Designing a nanobody against a monooxygenase

The starting design was a nanobody of 117 residues, modelled against a largely helical face of its target, a monooxygenase. All structures and effects on binding described here came from a structure prediction model, not from laboratory measurement.

The target sequence: MHIQVINFGINVSQKDFVAEAEGVAPVFATMPGLIGKYWLGDEENGIYGGVYIWENKEACEAYKSGEVFSAVMTGMGFVDPTSKDFGVIESLTAMTT

The starting nanobody: EVQLVESGGGLVQPGGSLTLSCAASGFDFDFYIMAWYRQAPGKKRELVAFILSRLMQNYMDSVKGRFTISRDNAKNSVYLQMNSLRAEDTAVYYCAAKLPGSDDRSWGQGTLVTVSS

Folding the sequences together gives this model.
């Protein structure tokens, strides 16, 4: 299991962001090696993003080399995007799951 | 059968504008990354722009601020608005489609854009 956290700002309203994201969400539903994605929003502070649950690091790295990730990180639609990804500390995680 | 049909190419003067269109059929358009590529004489085919959604798009550096890619999922169509055209933009422009994470692209036949005085 490999966890990725992406954060960014937006130049549109939250309503408009959600409307656009609804059209893109099916792409993530069929993304190779993606177990799930939690879509994040903090309207008060203008911070948005996603928590990506990957089967393994290889699936996360394949995504990071692709066009969808490139559009988020280097495209013109998002403000100050960041991406950090982590392996799971399994022994600790098992104690709280 | 996957089909991509480009249109809108032609002769235009430097500083002019042109809109390219691509009509797609034979696949589930909403899930595909749509793109424009171009190939000038004697050069390799290069990516110009791609789009998944209004917020998820990207451009090659030399066309940023001049070209705009858009898509209309209801019409299964993708567009390239080209403004402030330069002689160096002269090329055959190709519409392309692929699924995210795939290396397999479908191609149109191309439409010629000539920027000349």
């Amino acid at each position: 299991m490999h966890i990725q956290v992406i954060n960014f700002g937006i130049n549109v309203s939250q309503k408009d962001f959600v409307a656009e994201a609804e059209g893109v969400a099916p792409v993530f539903a069929t993304m190779p090696g993606l177990i799930g994605k939690y879509w994040l929003g903090d309207e008060e502070n203008g911070i948005y993003g996603g928590v990506y649950i990957w089967e393994n690091k290889e699936a996360c790295e394949a995504y990071k080399s692709g066009e969808v990730f490139s559009a988020v990180m280097t495209g013109m639609g998002f403000v100050d995007p960041t991406s950090k990804d982590f392996g799971v500390i399994e022994s600790l995680t098992a104690m709280t799951t | 059968e996957v089909q991509l049909v480009e249109s809108g190419g032609g002769l235009v003067q430097p500083g002019g504008s042109l809109t390219l269109s691509c009509a797609a059929s034979g696949f589930d358009f909403d899930f595909y990354i749509m793109a424009w590529y171009r190939q000038a004489p004697g050069k390799k085919r290069e990516l110009v722009a791609f789009i998944l959604s209004r917020l998820m798009q990207n451009y090659m550096d030399s066309v940023k601020g001049r070209f705009t890619i858009s898509r209309d999922n209801a019409k299964n169509s993708v567009y390239l608005q080209m403004n402030s055209l330069r002689a160096e933009d002269t090329a055959v422009y190709y519409c392309a489609a692929k699924l995210p994470g795939s290396d397999d692209r479908s191609w149109g036949q191309g439409t010629l854009v000539t920027v000349s005085s």

Residues are numbered sequentially along each chain, not by an antibody convention. The binder's second binding loop, CDR2, laid Leu52, Leu55 and Met56 on a hydrophobic patch that included the target's Phe17, Val24, Val27, Val68 and Phe78. Nearby, binder Arg54 formed a salt bridge with target Glu20, and binder Asn58 hydrogen-bonded to target Ser70 and Thr74. The target's Glu67 lay against the binder's Ile33 and Phe50 and paired with Lys98 and Arg105 of CDR3.

Design 1. Mutating the binder's Ser53 to Glu, in CDR2, had a negative predicted effect. Serine had only grazed the target's Glu20 and Val24, and with glutamate the nanobody could not be placed reliably. Repulsion from Glu20 was a plausible cause, and the starting design remained the running best.

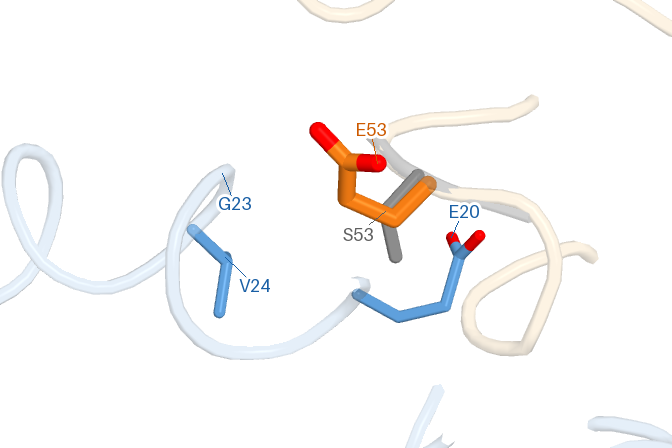
Ser53 to Glu beside target Glu20, Gly23 and Val24, with the old side chain gray, the new one orange and target residues blue. Dashes in these pictures mark polar contacts in a single prediction; the description keeps to bonds found in a majority of the models.

Design 2. Asp28 to Thr, in CDR1, left predicted affinity about the same. Neither side chain made lasting contact with the target. Binder Lys98 stopped packing against target Glu67, at no evident cost, and the mutation was not kept.

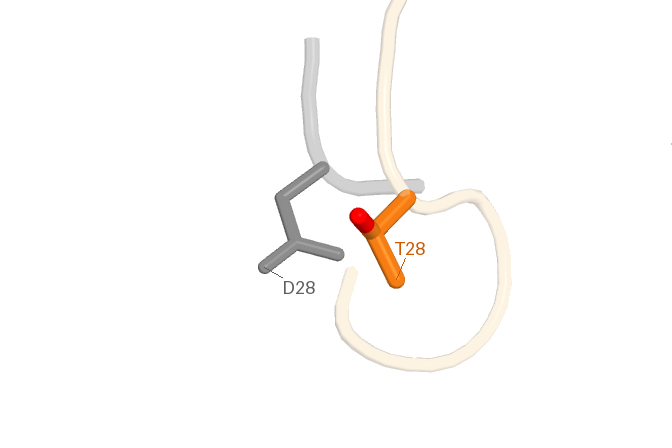
Asp28 to Thr, with no target residue near enough to draw.

Design 3. With Leu55 to Glu in CDR2, predicted affinity fell. Leucine had rested against the target's Val12, Phe17 and Glu20, whereas the mutant had no dependable binding position. An acid was probably a poor match for hydrophobic neighbors and a nearby negative charge.

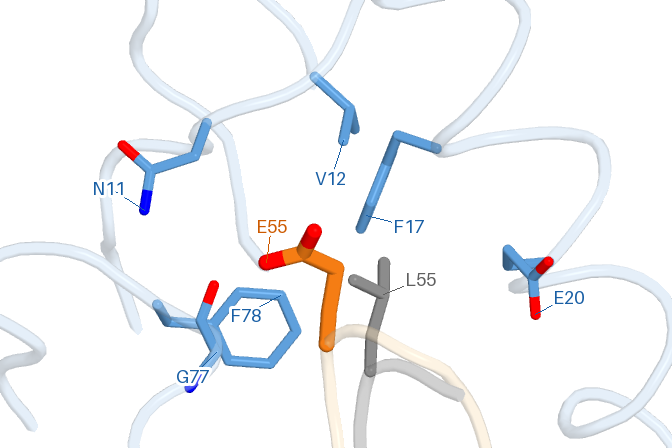
Leu55 to Glu among target residues including Val12, Phe17, Glu20 and Phe78.

Design 4. Arg105 to Asn, in CDR3, was neutral in silico. The arginine's salt bridge to target Glu67 disappeared and asparagine found no steady partner, while binder Met56 gained contact with target Ala71. That bridge seemed dispensable, perhaps because binder Lys98 also paired with Glu67. The running best kept its arginine.

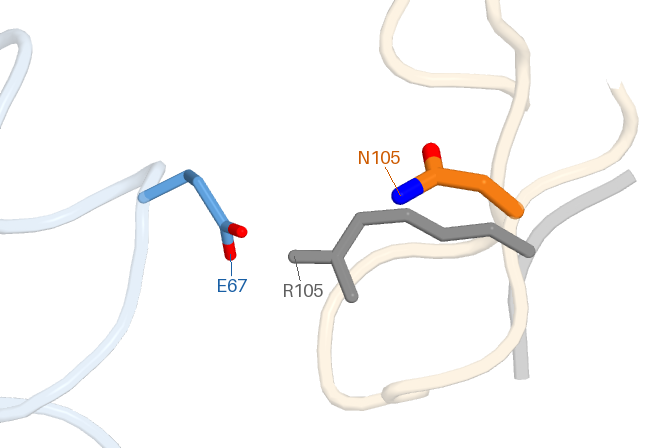
Arg105 to Asn, shown with target Glu67.

Design 5. Phe50 to Leu in CDR2, together with Arg105 to Lys in CDR3, underperformed in silico. The ring had covered target Glu67 and Ala71, and the arginine had paired with Glu67; afterwards, no convincing complex emerged. Since position 105 had tolerated asparagine, the lost ring was the likelier cause, though it was not tested alone.

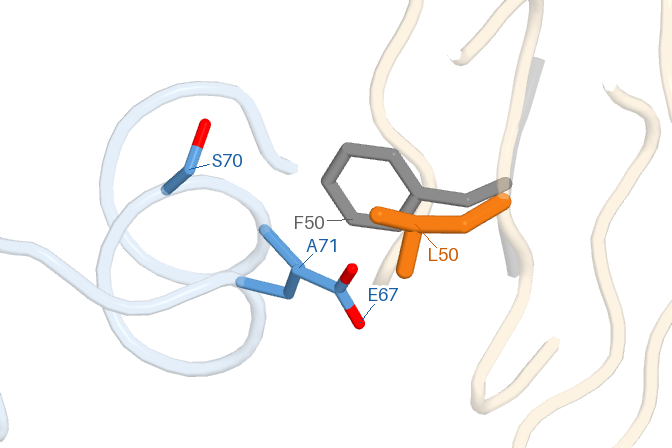
Phe50 to Leu beside target Glu67, Ser70 and Ala71.

Design 6. The predicted effect of Phe50 to Val with Ser53 to Lys, both in CDR2, was negative. The binder's placement became uncertain, so new contacts could not be read. Valine may have been too short to reach target Glu67 and Ala71, or lysine too long for serine's place beside target Glu20 and Val24.

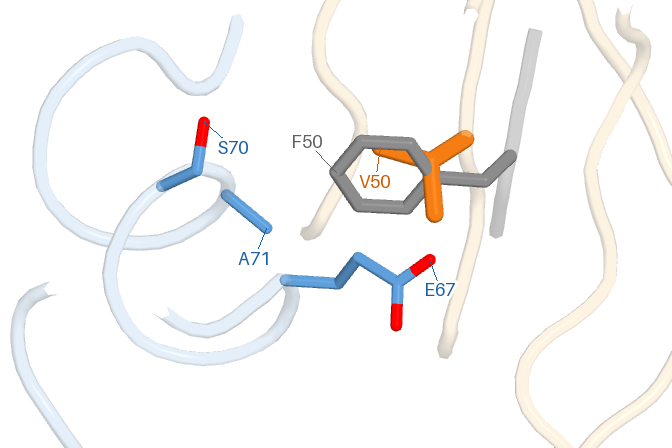
Phe50 to Val, with target Glu67, Ser70 and Ala71.

Design 7. Ser53 to Gln and Arg54 to Phe, neighbors in CDR2, together lowered predicted affinity. Serine had made little contact, but arginine had held target Glu20 through packing, a backbone hydrogen bond and a salt bridge. The mutant gave no trustworthy arrangement. Phenylalanine could not supply the charge, although glutamine's extra bulk may also have mattered.

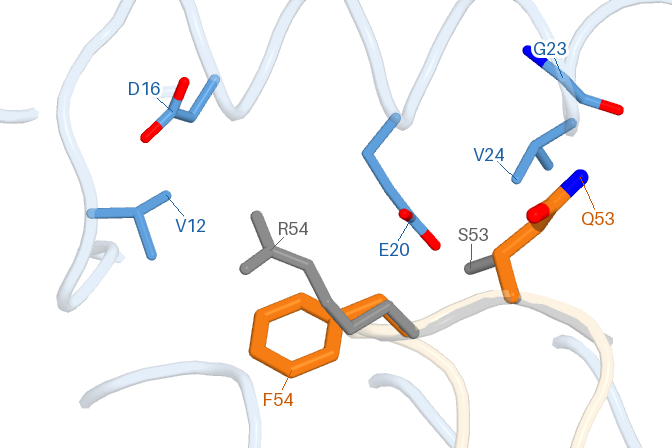
Ser53 to Gln and Arg54 to Phe near target Val12, Asp16, Glu20, Gly23 and Val24.

Design 8. Combining Gln57 to Ala in CDR2 with Lys98 to Gly in CDR3 had a negative predicted effect. Glutamine had brushed target Ala71, Gly75 and Met76, while lysine had lain against target Glu67 in a salt bridge. No clear binding position survived. Glycine removed a charge and may have loosened the loop, but either mutation could have been responsible.

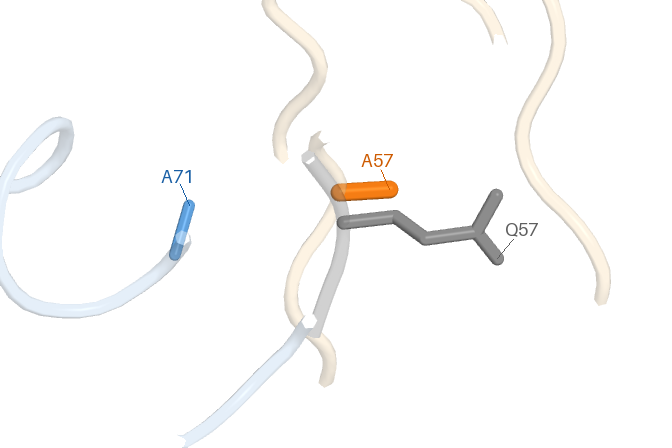
Gln57 to Ala beside target Ala71.

Design 9. Gln57 to Ala on its own underperformed the running best in silico. Again the nanobody could not be positioned with confidence, a result that glutamine's faint contacts did not explain. Because this mutation sufficed for a loss, the previous design could not establish how much Lys98 mattered.

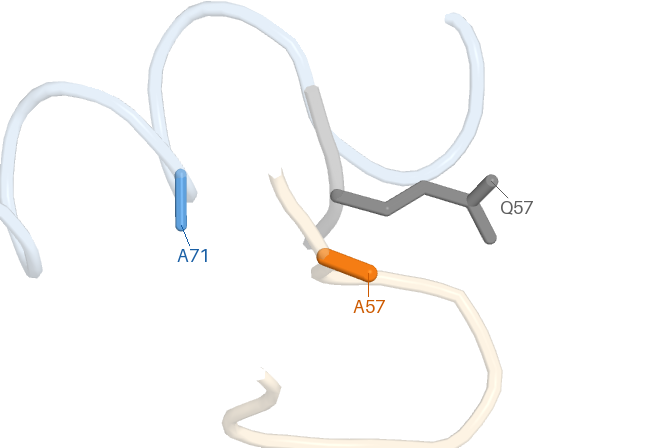
The single mutation Gln57 to Ala, with target Ala71.

Design 10. Predicted affinity held steady with Ser102 to Glu in CDR3. Neither residue engaged the target consistently, which probably explained why the added charge was tolerated. Binder Pro100 picked up contact with target Met31, but the mutation was not carried forward.

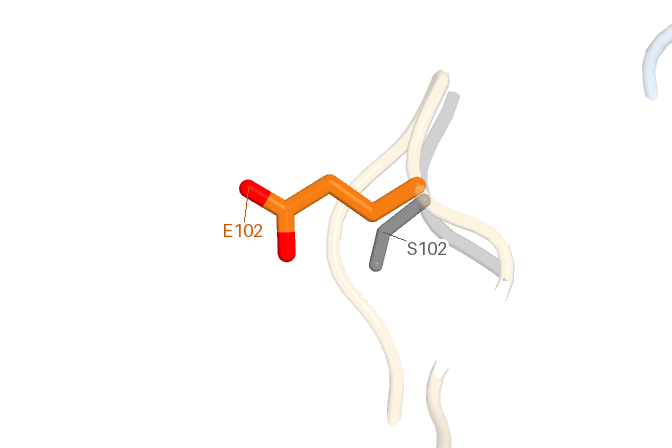
Ser102 to Glu, with no target residue within drawing distance.

Design 11. When Arg54 to Tyr was paired with Asn58 to Gln in CDR2, predicted affinity fell. The original residues had made polar links to target Glu20 and to target Ser70 and Thr74, respectively, and the mutant complex was too uncertain to interpret. Tyrosine's lack of charge or glutamine's extra length might have disrupted those links.

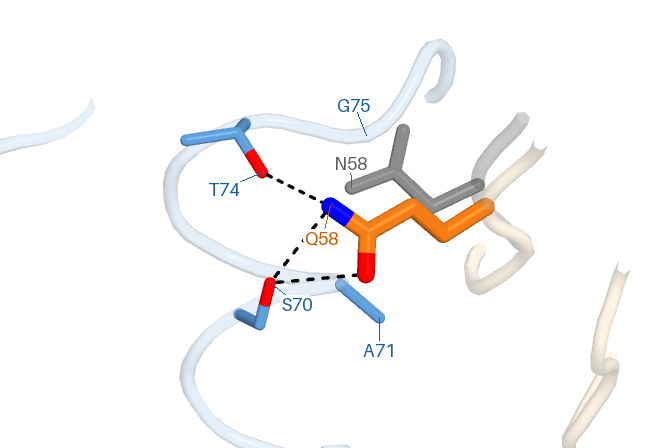
Asn58 to Gln near target Ser70, Ala71, Thr74 and Gly75.

Design 12. Met56 to Leu, in CDR2, outperformed the starting design in silico by a wide margin and became the running best. Methionine had touched the target's Val24, Val68 and Phe78. Leucine settled against Ala71 and Phe78, and binder Phe31 gained contact with target Val27. A less flexible hydrophobic side chain may have suited this patch, having less freedom to lose on binding, though the contacts alone did not explain so large a gain.

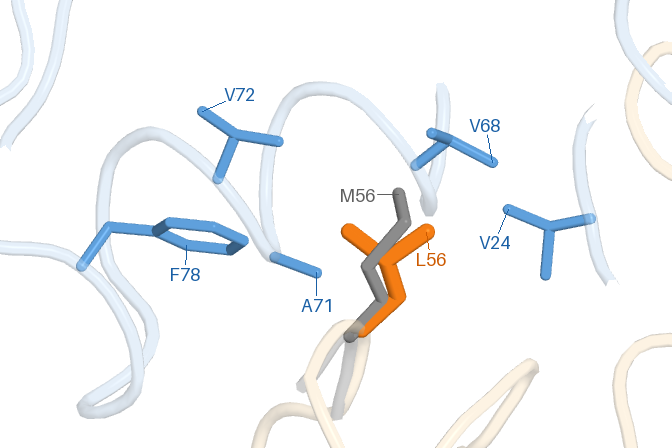
Met56 to Leu among target Val24, Val68, Ala71, Val72 and Phe78.

Design 13. Pro100 to Leu in CDR3, made with Leu56 in place, had a negative predicted effect. Proline had rested on target Val27, and leucine reached Met31 and Val68 as well. Binder Leu56 gained target Val24, while binder Leu55 lost target Val12. Proline's rigid backbone may have been worth more than the added packing, and it was retained.

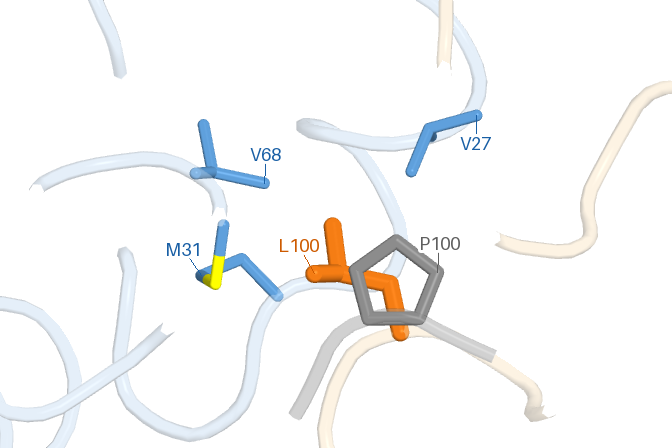
Pro100 to Leu beside target Val27, Met31 and Val68.

Design 14. Leu52 to Tyr, in CDR2, underperformed in silico. Leucine had lain against target Val24 and Val27; tyrosine kept Val27 and hydrogen-bonded to the backbone of target Gly23. Binder Leu55 and Leu56 gained packing around target Val24, but the binder's Phe31, Ile33 and Leu55 lost the target's Val27, Glu67 and Val12, respectively. The larger ring apparently shifted the interface at a cost the new bond could not repay.

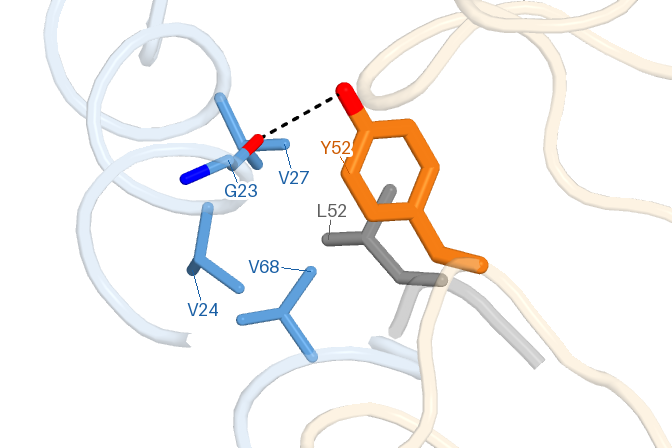
Leu52 to Tyr near target Gly23, Val24, Val27 and Val68.

Design 15. With Ile33 to Leu in CDR1 and Leu56 to Trp in CDR2, predicted affinity rose, and both entered the running best. Position 33 touched target Glu67 before and after. Tryptophan kept the target's Ala71 and Phe78 and extended to Phe17, Glu20, Ala21, Val24, Trp39 and Val72. Binder Ser53 and the backbone of Leu55 gained hydrogen bonds to target Glu20, while binder Phe31 and Lys98 lost packing on target Val27 and Glu67, respectively. The broad ring plausibly filled a hydrophobic pocket more completely, but the contributions of the two mutations were not separated.

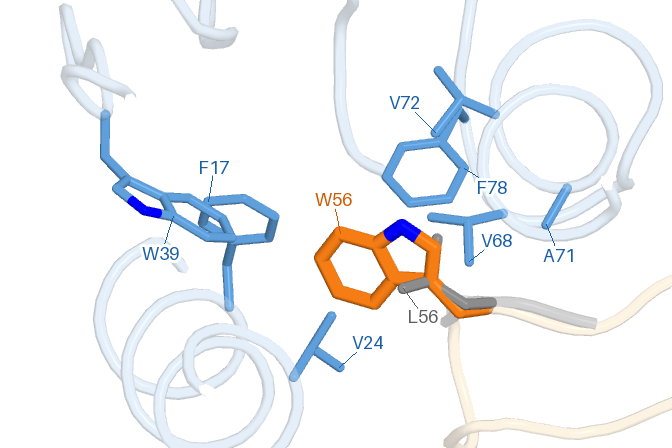
Leu56 to Trp among target residues including Phe17, Val24, Trp39, Val72 and Phe78.

Design 16. For Phe31 to Leu, in CDR1, the predicted effect was positive, and the mutation was kept. Phenylalanine by then had no stable contact, and leucine only skimmed target Pro26 and Val27. Binder Pro100 gained target Val68, while binder Leu52 and Trp56 lost packing on target Val24 and Glu20, respectively. These small shifts offered no clear explanation for the gain.

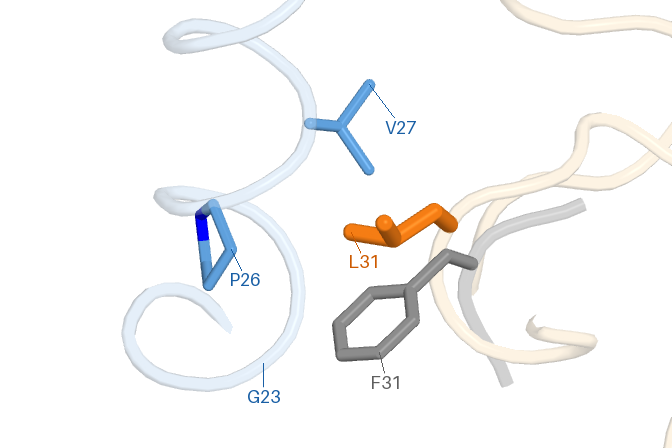
Phe31 to Leu beside target Gly23, Pro26 and Val27.

Design 17. Asn58 to Asp, in CDR2, made no appreciable difference to predicted affinity and was not adopted. Asparagine had hydrogen-bonded to target Thr74 and the backbone of Ser70. Aspartate kept the Thr74 bond, lost the other and leaned on target Gly75. Its similar size and ability to accept a hydrogen bond may have been enough.

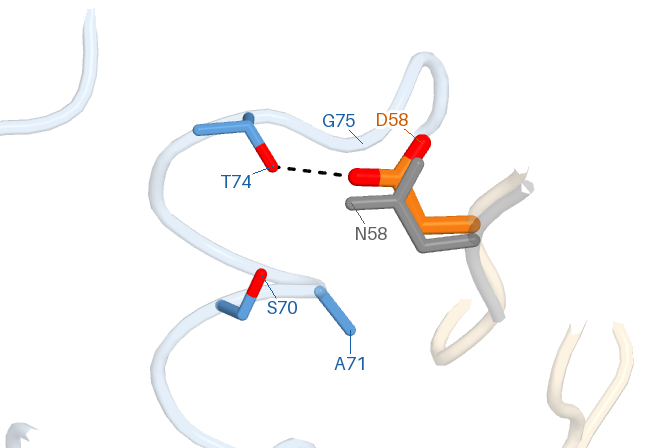
Asn58 to Asp near target Ser70, Ala71, Thr74 and Gly75.

The overall best was design 16, which differed from the start by Phe31 to Leu, Ile33 to Leu and Met56 to Trp. It far outperformed the starting design in silico, and its interface was predicted with moderate confidence.

Its sequence: EVQLVESGGGLVQPGGSLTLSCAASGFDFDLYLMAWYRQAPGKKRELVAFILSRLWQNYMDSVKGRFTISRDNAKNSVYLQMNSLRAEDTAVYYCAAKLPGSDDRSWGQGTLVTVSS

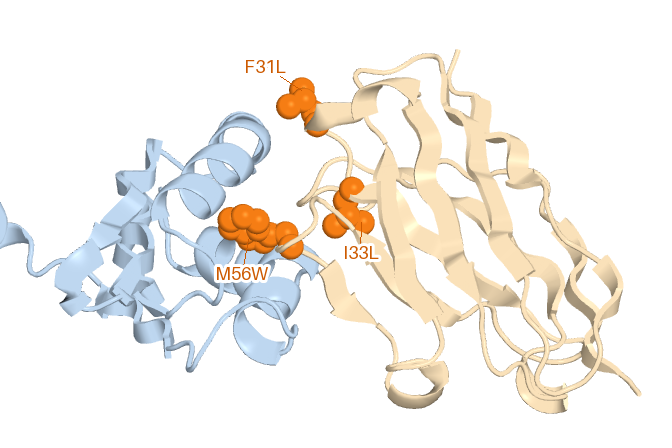
The whole final complex, with the target pale blue, the binder pale orange and side chains that differ from the start as orange spheres.

Against this target, the predictions favored a hydrophobic center built on CDR2. Binder position 56 did best with tryptophan, tested alongside Leu33, reaching among the target's Phe17, Val24, Trp39, Ala71, Val72 and Phe78; leucine had already been a large step up from methionine. Around it, the favored binder kept leucines at 52 and 55, an aromatic ring at 50 and proline at 100, with leucine at the peripheral position 31.

At the rim, the predictions favored polar partners for the target's acids. The binder's Ser53, Arg54 and Leu55 backbone met target Glu20, while binder Lys98 and the replaceable Arg105 met target Glu67. A short hydrogen-bonding side chain at 58, either asparagine or aspartate, suited target Thr74. The changes to avoid were glutamate at 53 or 55, tyrosine at 52, alanine at 57 and leucine at 100. Shrinking Phe50 or making Arg54 aromatic also looked unfavorable, though only paired mutations tested them.